# Fitting a nanobody to a mixed surface on a SnoaL-like protein

This site poses a problem of mixed chemistry: nonpolar side chains that favor burial lie beside charged ones that need water or a partner. A binder has to cover the first kind without stranding the second. The target is a SnoaL-like domain-containing protein from Chitinophagaceae, and the binder is a nanobody, numbered sequentially along its chain.

Target: MPNKNQQIVQQMYHDFATGNIPAVLSAFDKNVVWNRAGAPFIPFSGTFTGIDQVMKMFSIQDENLKMKSFVPQTFCTNEDTVAVIGHDEADVKPTSKSYAADWVQVFTLKDEKIISVQVFMDTKKIADAFEK

Starting nanobody: QVQLAESGGGLVQPGGSLRLSCSASGGISLDGNMGWYRQAPGKQRELVASIRGFGDDKTNYADSVKGRFTISRDNVEKRVYLEMNNLKPEDTAVYYCNADVFLREYWGQGTQVTVSS

Structure prediction before any mutation:
């Protein structure tokens, strides 16, 4: 049985992978909340509220990381929640160090828009890669 | 798919000026992080100027071009520019537009800038 919320998240990853900014923005609620631990050691971490702050978070992430591999692997879905398990490998531009980490991104949706994202990763591993 | 194209290169005398332009095809705006890189023969590609995306527009310049080059973005025309003034022979290189959007890099094919008397 197709789950509409899972399809929305899958399409968002595709649009993210192809650099389709308008399509990525259209998947998010205007008041979306994005949470990622690791501040201040990871410069794109914290709580970001609204489209403008989330897109600034992405610009800071892009400025600091060169992604080698970003792979959503497993989708776990209930009524309003899509949890995605994946893996990334990245180079940290300011330090030239690298990390590889599994992640979980938990999306909450309402009325077919993403209203929140909670990111779980090994923040020590990533923070260590930012240490000069 | 995002494809980047540079224009505005050419031959110019020392002290002259050029304006490079970068455009994208494939329906994608240039709202992300953008940069200009250059590569001279026998050298590694180096960052010349960058502009942070998504409304921030914070700029950064290589020391060798500070005060002479200006990067700018026009989101209406979907273009990124590099204004190059007081050009020197050491600025001779192929100049590449770069987009760094959602952890993916996109590159143009480059435009030649030659500064020679």
């Amino acid at each position: 049985m197709p789950n509409k919320n899972q399809q929305i998240v899958q399409q968002m990853y595709h649009d993210f992978a192809t650099g389709n900014i308008p399509a990525v923005l259209s998947a998010f609620d205007k008041n979306v909340v994005w949470n990622r631990a690791g501040a201040p050691f990871i410069p794109f971490s914290g709580t970001f509220t609204g489209i403008d702050q989330v897109m600034k978070m992405f610009s800071i992430q892009d400025e600091n990381l060169k992604m080698k591999s970003f792979v959503p692997q497993t989708f776990c879905t209930n009524e309003d929640t899509v949890a995605v398990i994946g893996h990334d490998e990245a180079d940290v531009k300011p330090t030239s160090k690298s990390y590889a980490a599994d992640w979980v991104q938990v999306f909450t949706l309402k009325d077919e828009k993403i209203i929140s994202v909670q990111v779980f990763m090994d923040t020590k591993k990533i923070a260590d890669a930012f240490e000069k | 798919q995002v494809q980047l194209a540079e224009s505005g290169g050419g031959l110019v005398q020392p002290g002259g000026s050029l304006r490079l332009s970068c455009s994208a095809s494939g329906g994608i705006s240039l709202d992300g992080n953008m940069g200009w890189y250059r590569q001279a023969p026998g050298k590694q590609r180096e960052l010349v100027a960058s502009i942070r995306g998504f409304g921030d527009d914070k700029t950064n310049y290589a020391d060798s071009v500070k005060g002479r080059f200006t990067i700018s973005r026009d989101n209406v025309e979907k273009r990124v520019y590099l204004e190059m003034n007081n050009l020197k022979p050491e600025d001779t290189a192929v100049y590449y537009c770069n987009a760094d959007v959602f952890l993916r890099e996109y590159w143009g094919q480059g435009t030649q800038v030659t500064v020679s008397s």

The structures here are models, so read every effect on binding as a prediction rather than a measurement. Each candidate is built on the running best and compared with it, and its edits carry forward only if it takes over. Edited positions belong to the binder, and the residues they touch belong to the target.

## The helix around target S59

The first candidate changes N to F at position 33 in CDR1 and F to L at position 54 in CDR2. N33 lies against S59 and hydrogen-bonds to its backbone, while F54 covers I21, M55 and S59. The pair is predicted to be deleterious. No reliable pose emerges, so either the lost hydrogen bond or leucine's smaller nonpolar surface could be responsible.

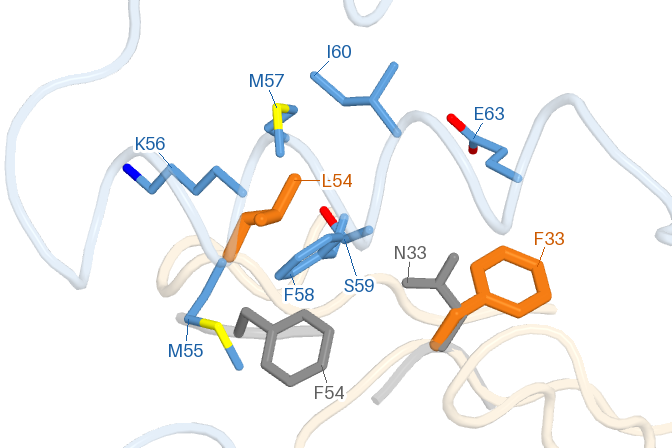
The N33F and F54L edits, laid onto the earlier pose near target M55, S59 and E63, with old side chains gray, new ones orange and target residues blue. In every panel, a dashed line is a polar contact in that particular model; some don't hold up in repeat predictions, and the text doesn't count them.

Next come R to F at position 52 and D to G at position 100, in CDR3. R52 touches S59 and forms a salt bridge with E63; D100 pairs with K93 but presses against the like-charged D62. This candidate ranks far lower. Its placement is uncertain, though neither replacement can form a salt bridge, which may explain the drop.

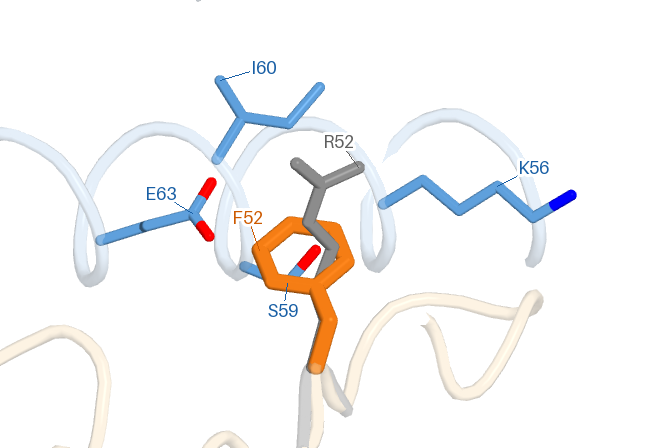
The R52F edit, laid onto the earlier pose near target S59, I60 and E63.

The third candidate combines G to N at position 32, N to S at position 33 and F to Y at position 54. G32 only grazes I21, N33 bonds to the S59 backbone, and F54 rests on I21, M55 and S59. It underperforms badly in silico and cannot be placed reliably. Tyrosine's hydroxyl may suit that largely nonpolar patch poorly, but the CDR1 edits could also matter.

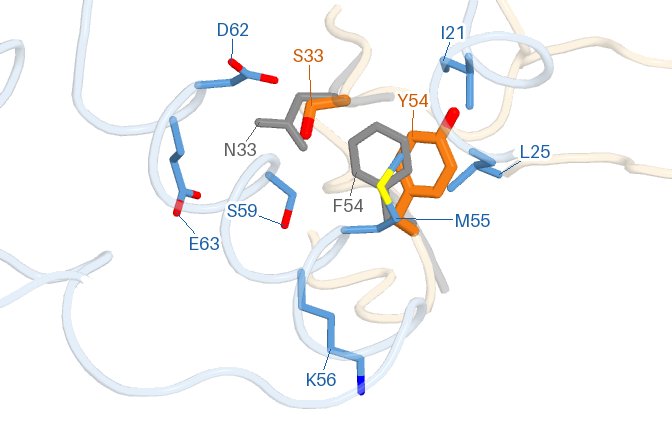
The F54Y and N33S edits, laid onto the earlier pose near target I21, M55 and S59.

Another takes N to S at position 33, R to S at position 52 and R to G at position 104. The old residues engage S59, E63 and A17, with R104 hydrogen-bonding to the A17 backbone. Together the edits are expected to hurt. The pose is unresolved, and shortening all three side chains plausibly leaves too little to reach the target.

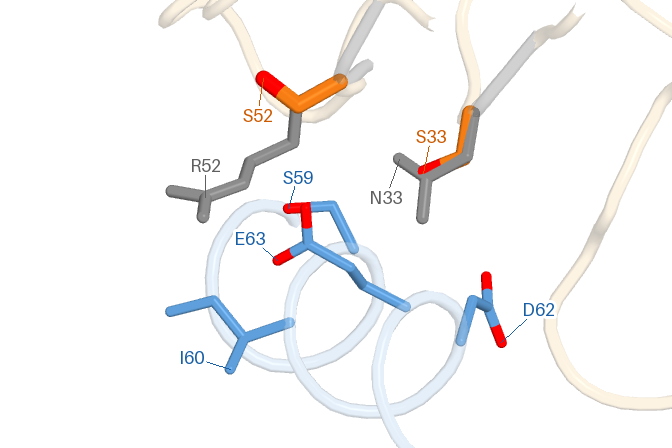
The N33S and R52S edits, laid onto the earlier pose near target S59, D62 and E63.

## The nonpolar patch around target F16 and I21

Candidate five has I to P at position 28, F to V at position 102 and R to E at position 104. I28 touches G19 and R104 meets A17, while F102 nestles among F16, G19, I21, V24, M55 and F58. It ranks much lower, with no dependable pose. Valine probably cannot fill the ring's space, although the proline and the charge reversal cloud that reading.

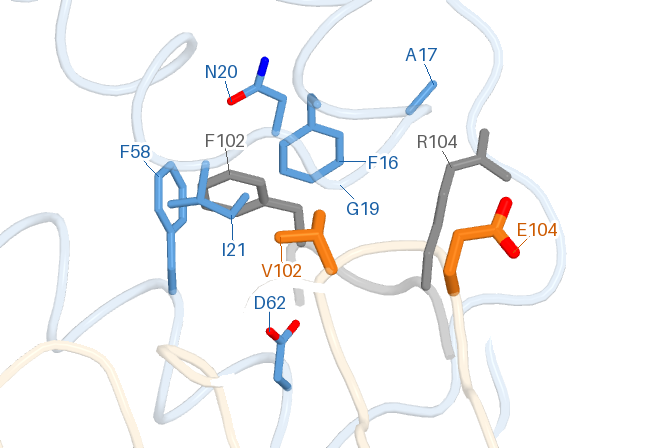
The F102V and R104E edits near target F16, A17, I21 and F58.

Serine then goes in at three places: G to S at position 32, R to S at position 52 and F to S at position 54. The originals brush I21, pair with E63 and cover the M55 patch, respectively. The set is predicted to be strongly deleterious. No clear geometry results, but CDR2 presumably loses both its charge pairing and its nonpolar cover.

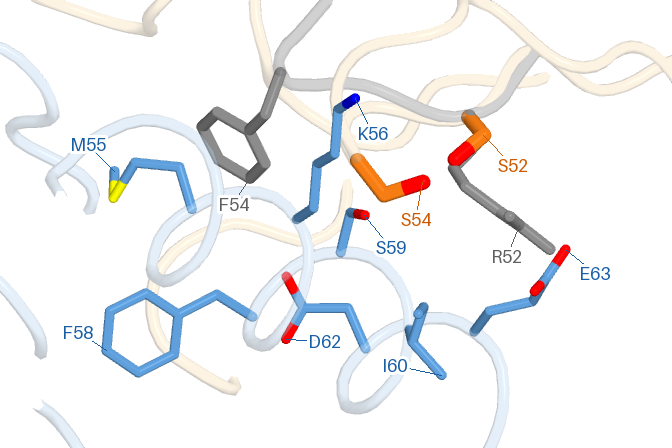
The F54S and R52S edits, laid onto the earlier pose near target M55, S59 and E63.

The seventh candidate pairs S to N at position 29 with F to S at position 54. S29 has only a glancing contact with I21, whereas F54 lies across I21, M55 and S59. A large drop in rank follows, and the pose is uncertain. Since S29 contributes so little contact, the missing ring is the likelier cause.

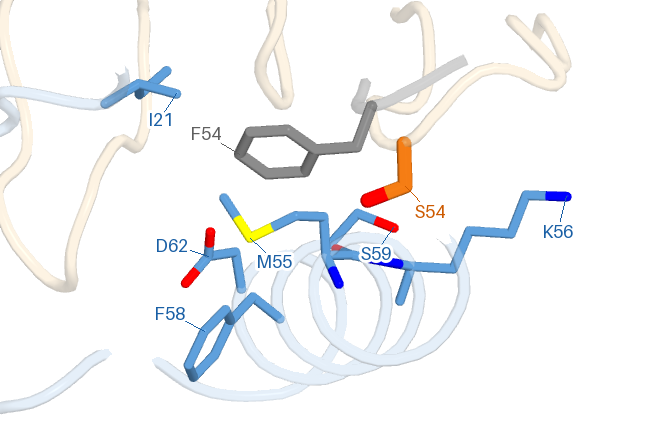
The F54S edit, laid onto the earlier pose near target I21, M55 and S59.

Now consider F to G at position 54, V to I at position 101 and F to I at position 102. All three original residues touch I21, and both rings also reach M55. The combination is expected to hurt considerably. It yields no trustworthy pose, and removing both rings may strip too much from their shared patch.

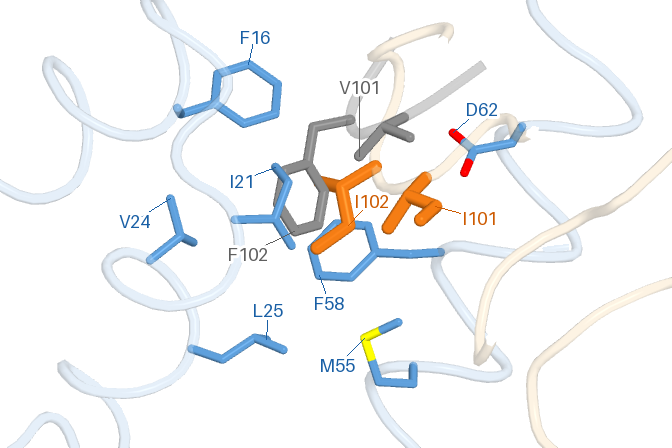
The F102I and V101I edits near target F16, I21, M55 and F58.

Candidate nine uses F to L at position 54 and F to Y at position 102, replacing the rings that meet I21 and M55. It ranks far below the running best, without a settled pose. Conservative as these edits look, leucine loses the flat face and tyrosine adds a hydroxyl that is costly to bury; either might spoil the fit.

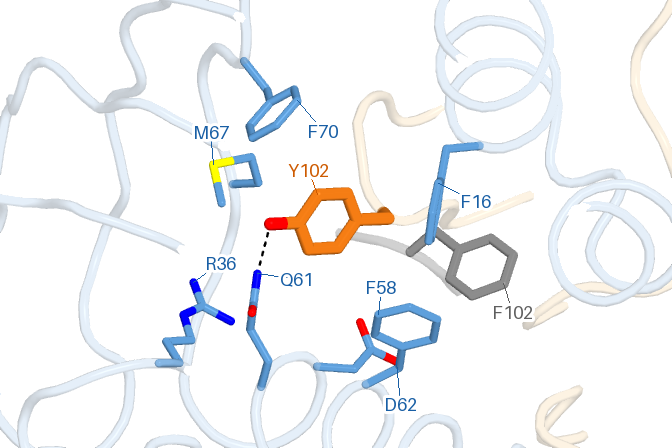
The F102Y edit near target F16, F58, Q61 and D62.

## Around the acidic pair, target D62 and E63

The tenth candidate joins N to F at position 33 with V to I at position 101. N33 holds the S59 backbone, and V101 touches I21. This pair outperforms the starting design in silico and becomes the running best.

The pose shifts: F33 lies against D62 and E63, while I101 stays on I21. Binder R52 gains I60, binder L103 gains A17 and F70, and binder F102 leaves G19. Binder D100 also moves clear of D62. Added packing and reduced repulsion may both contribute, though neither edit can be credited alone. Because F33 is tolerated here, the first candidate's drop more likely came from position 54.

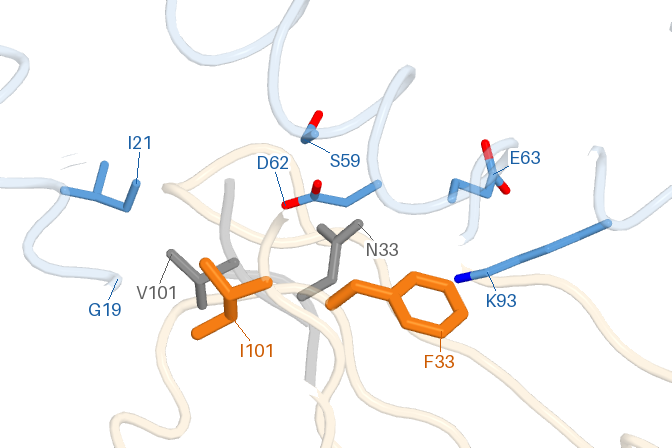
The N33F and V101I edits near target I21, S59, D62 and E63.

On that background come R to L at position 52, D to R at position 100 and F to G at position 102. R52 touches I60 and pairs with E63, D100 pairs with K93, and F102 meets F16 while its backbone bonds to D62. The candidate underperforms by a wide margin in silico. Its pose is unclear, but it gives up both salt bridges and a ring, and may set arginine against K93.

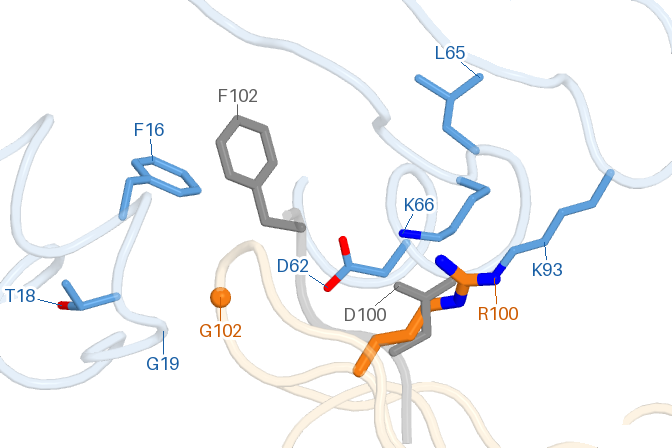
The F102G and D100R edits, laid onto the earlier pose near target F16, D62 and K93.

Candidate twelve makes F to M at position 33 and D to G at position 100. F33 rests on D62 and E63, and D100 has its salt bridge to K93. The edits are predicted to be beneficial, and both carry forward.

M33 keeps the same partners, while G100 just skims D62. Binder F102 regains G19 and M55, binder L103 trades A17 and F70 for Q61, and binder E105 loses K66. Removing a negative charge near the acidic pair may be worth more than the K93 bridge. This also makes position 52 the stronger suspect in the second candidate, which shared the glycine.

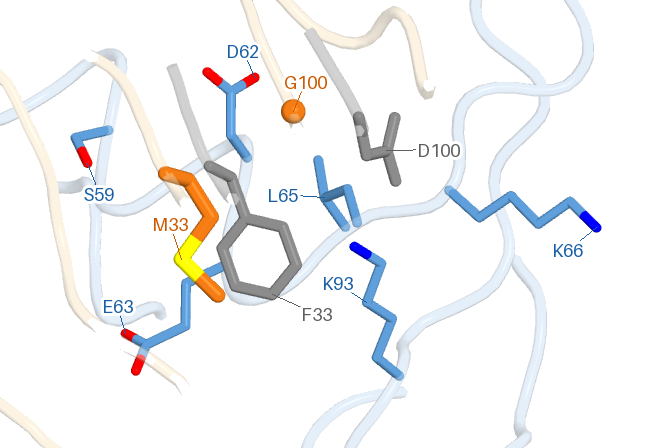
The F33M and D100G edits near target D62, E63 and K93.

## CDR3 and the surface from target A17 to M67

The next candidate carries F to V at position 54, D to S at position 56 and L to T at position 103. F54 covers I21, M55 and S59, D56 touches K56, and L103 sits among F16, Q61, L65 and M67. It ranks much lower and has no convincing pose. Smaller side chains probably underfill both nonpolar contacts, and the target's K56 loses an acidic neighbor.

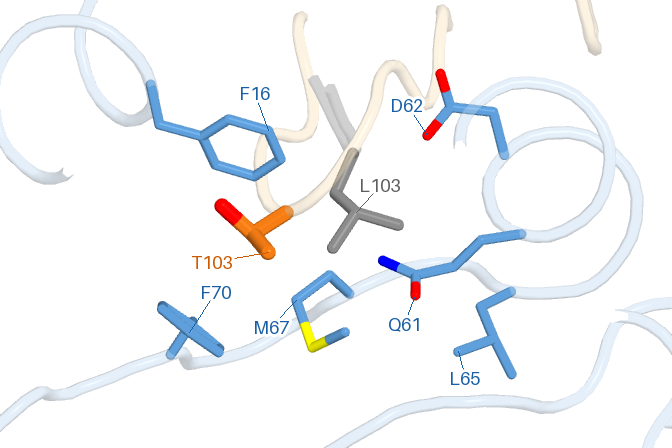
The L103T edit near target F16, Q61, L65 and M67.

Candidate fourteen has I to T at position 101 and R to A at position 104. I101 leans on I21, while R104 touches A17 and T18 and bonds to the A17 backbone. A large loss of binding is predicted. With the placement in doubt, one can only infer that threonine is too polar for I21 or alanine too short for T18.

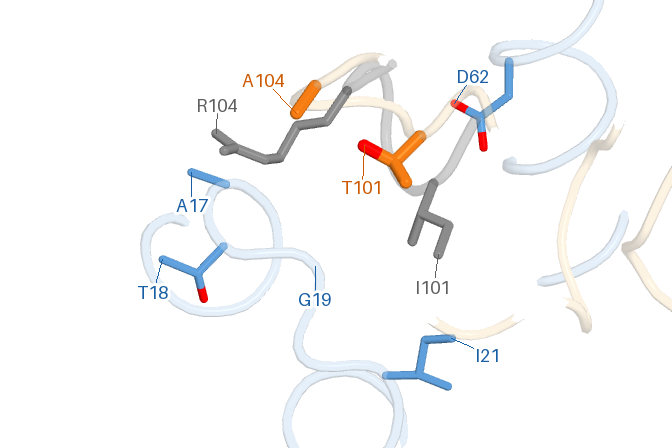
The I101T and R104A edits, laid onto the earlier pose near target A17, T18 and I21.

Then come F to W at position 102 and L to F at position 103. F102 occupies the patch lined by F16, I21, M55 and F58, and L103 adjoins L65 and M67. The pair is expected to hurt substantially, and no reliable pose is found. Enlarging adjacent side chains may crowd the loop and disturb its backbone bonds to D62.

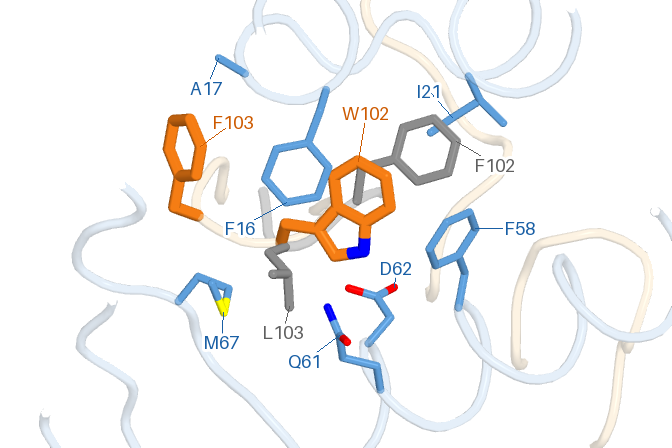
The F102W and L103F edits near target F16, F58, D62 and M67.

Candidate sixteen combines M to F at position 33, G to A at position 100 and R to M at position 104. M33 contacts D62 and E63, G100 grazes D62, and R104 holds A17 and T18. It ranks higher and takes over as the running best.

F33 keeps D62 and E63, A100 lightly touches D62 and K93, and M104 rests on T18 without arginine's hydrogen bond. Binder L103 recovers A17 and F70 but gives up Q61 and its backbone bond to D62, and binder F102 leaves G19. Binder E105 forms a salt bridge with K66. Alanine may steady the loop while methionine preserves reach, but their effects are not separated from that of F33.

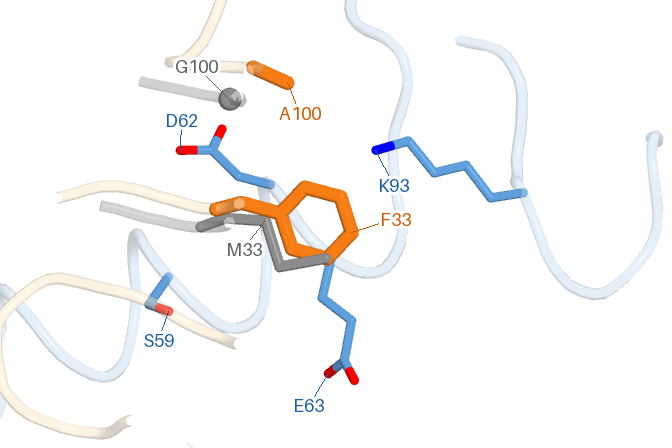
The M33F and G100A edits near target D62, E63 and K93.

Candidate seventeen brings F to L at position 54, I to H at position 101 and E to S at position 105. F54 covers I21, M55 and S59, I101 touches I21, and E105 pairs with K66. The set is predicted to be strongly deleterious. The pose is undetermined, but poorer packing on I21 and the lost salt bridge are both plausible causes.

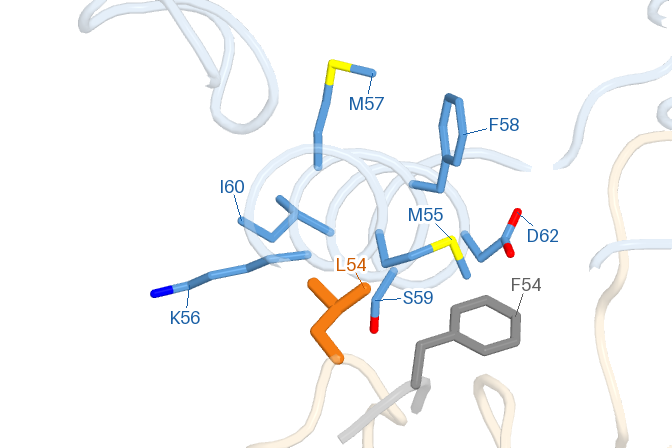
The F54L edit, laid onto the earlier pose near target M55, F58 and S59.

## The whole interface

The overall best is candidate sixteen, which differs from the start at binder F33, A100, I101 and M104. It ranks far above the starting design, and its predicted interface is moderately confident.

Final nanobody: QVQLAESGGGLVQPGGSLRLSCSASGGISLDGFMGWYRQAPGKQRELVASIRGFGDDKTNYADSVKGRFTISRDNVEKRVYLEMNNLKPEDTAVYYCNAAIFLMEYWGQGTQVTVSS

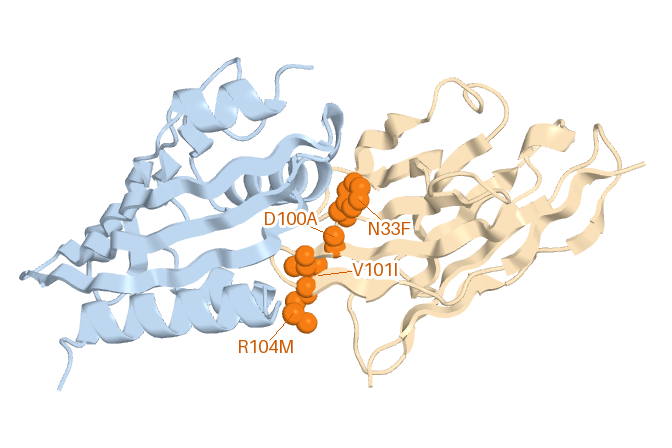
The final complex, with the target pale blue, the binder pale orange and side chains that differ from the start as orange spheres.

The predictions favor a nonpolar center: binder F54 over target I21 and M55, binder I101 on I21, binder F102 against F16, M67 and F70, and binder L103 beside A17, M67 and F70. Around it, they favor binder R52 paired with target E63 and binder E105 with target K66. Backbone hydrogen bonds link binder G53 to target S59 and binder F102 to target D62.

Near the target's acidic pair, the higher-ranked designs use phenylalanine or methionine at binder position 33 and a small, uncharged residue at 100. At 104, a long side chain that reaches target T18 appears suitable, and it need not be charged.

The predictions argue against replacing the binder's R52, F54, F102 or L103, or making position 101 polar. Every candidate that does so ranks lower, even with close chemical relatives. Each also carries other edits, so these are recurring patterns rather than isolated effects.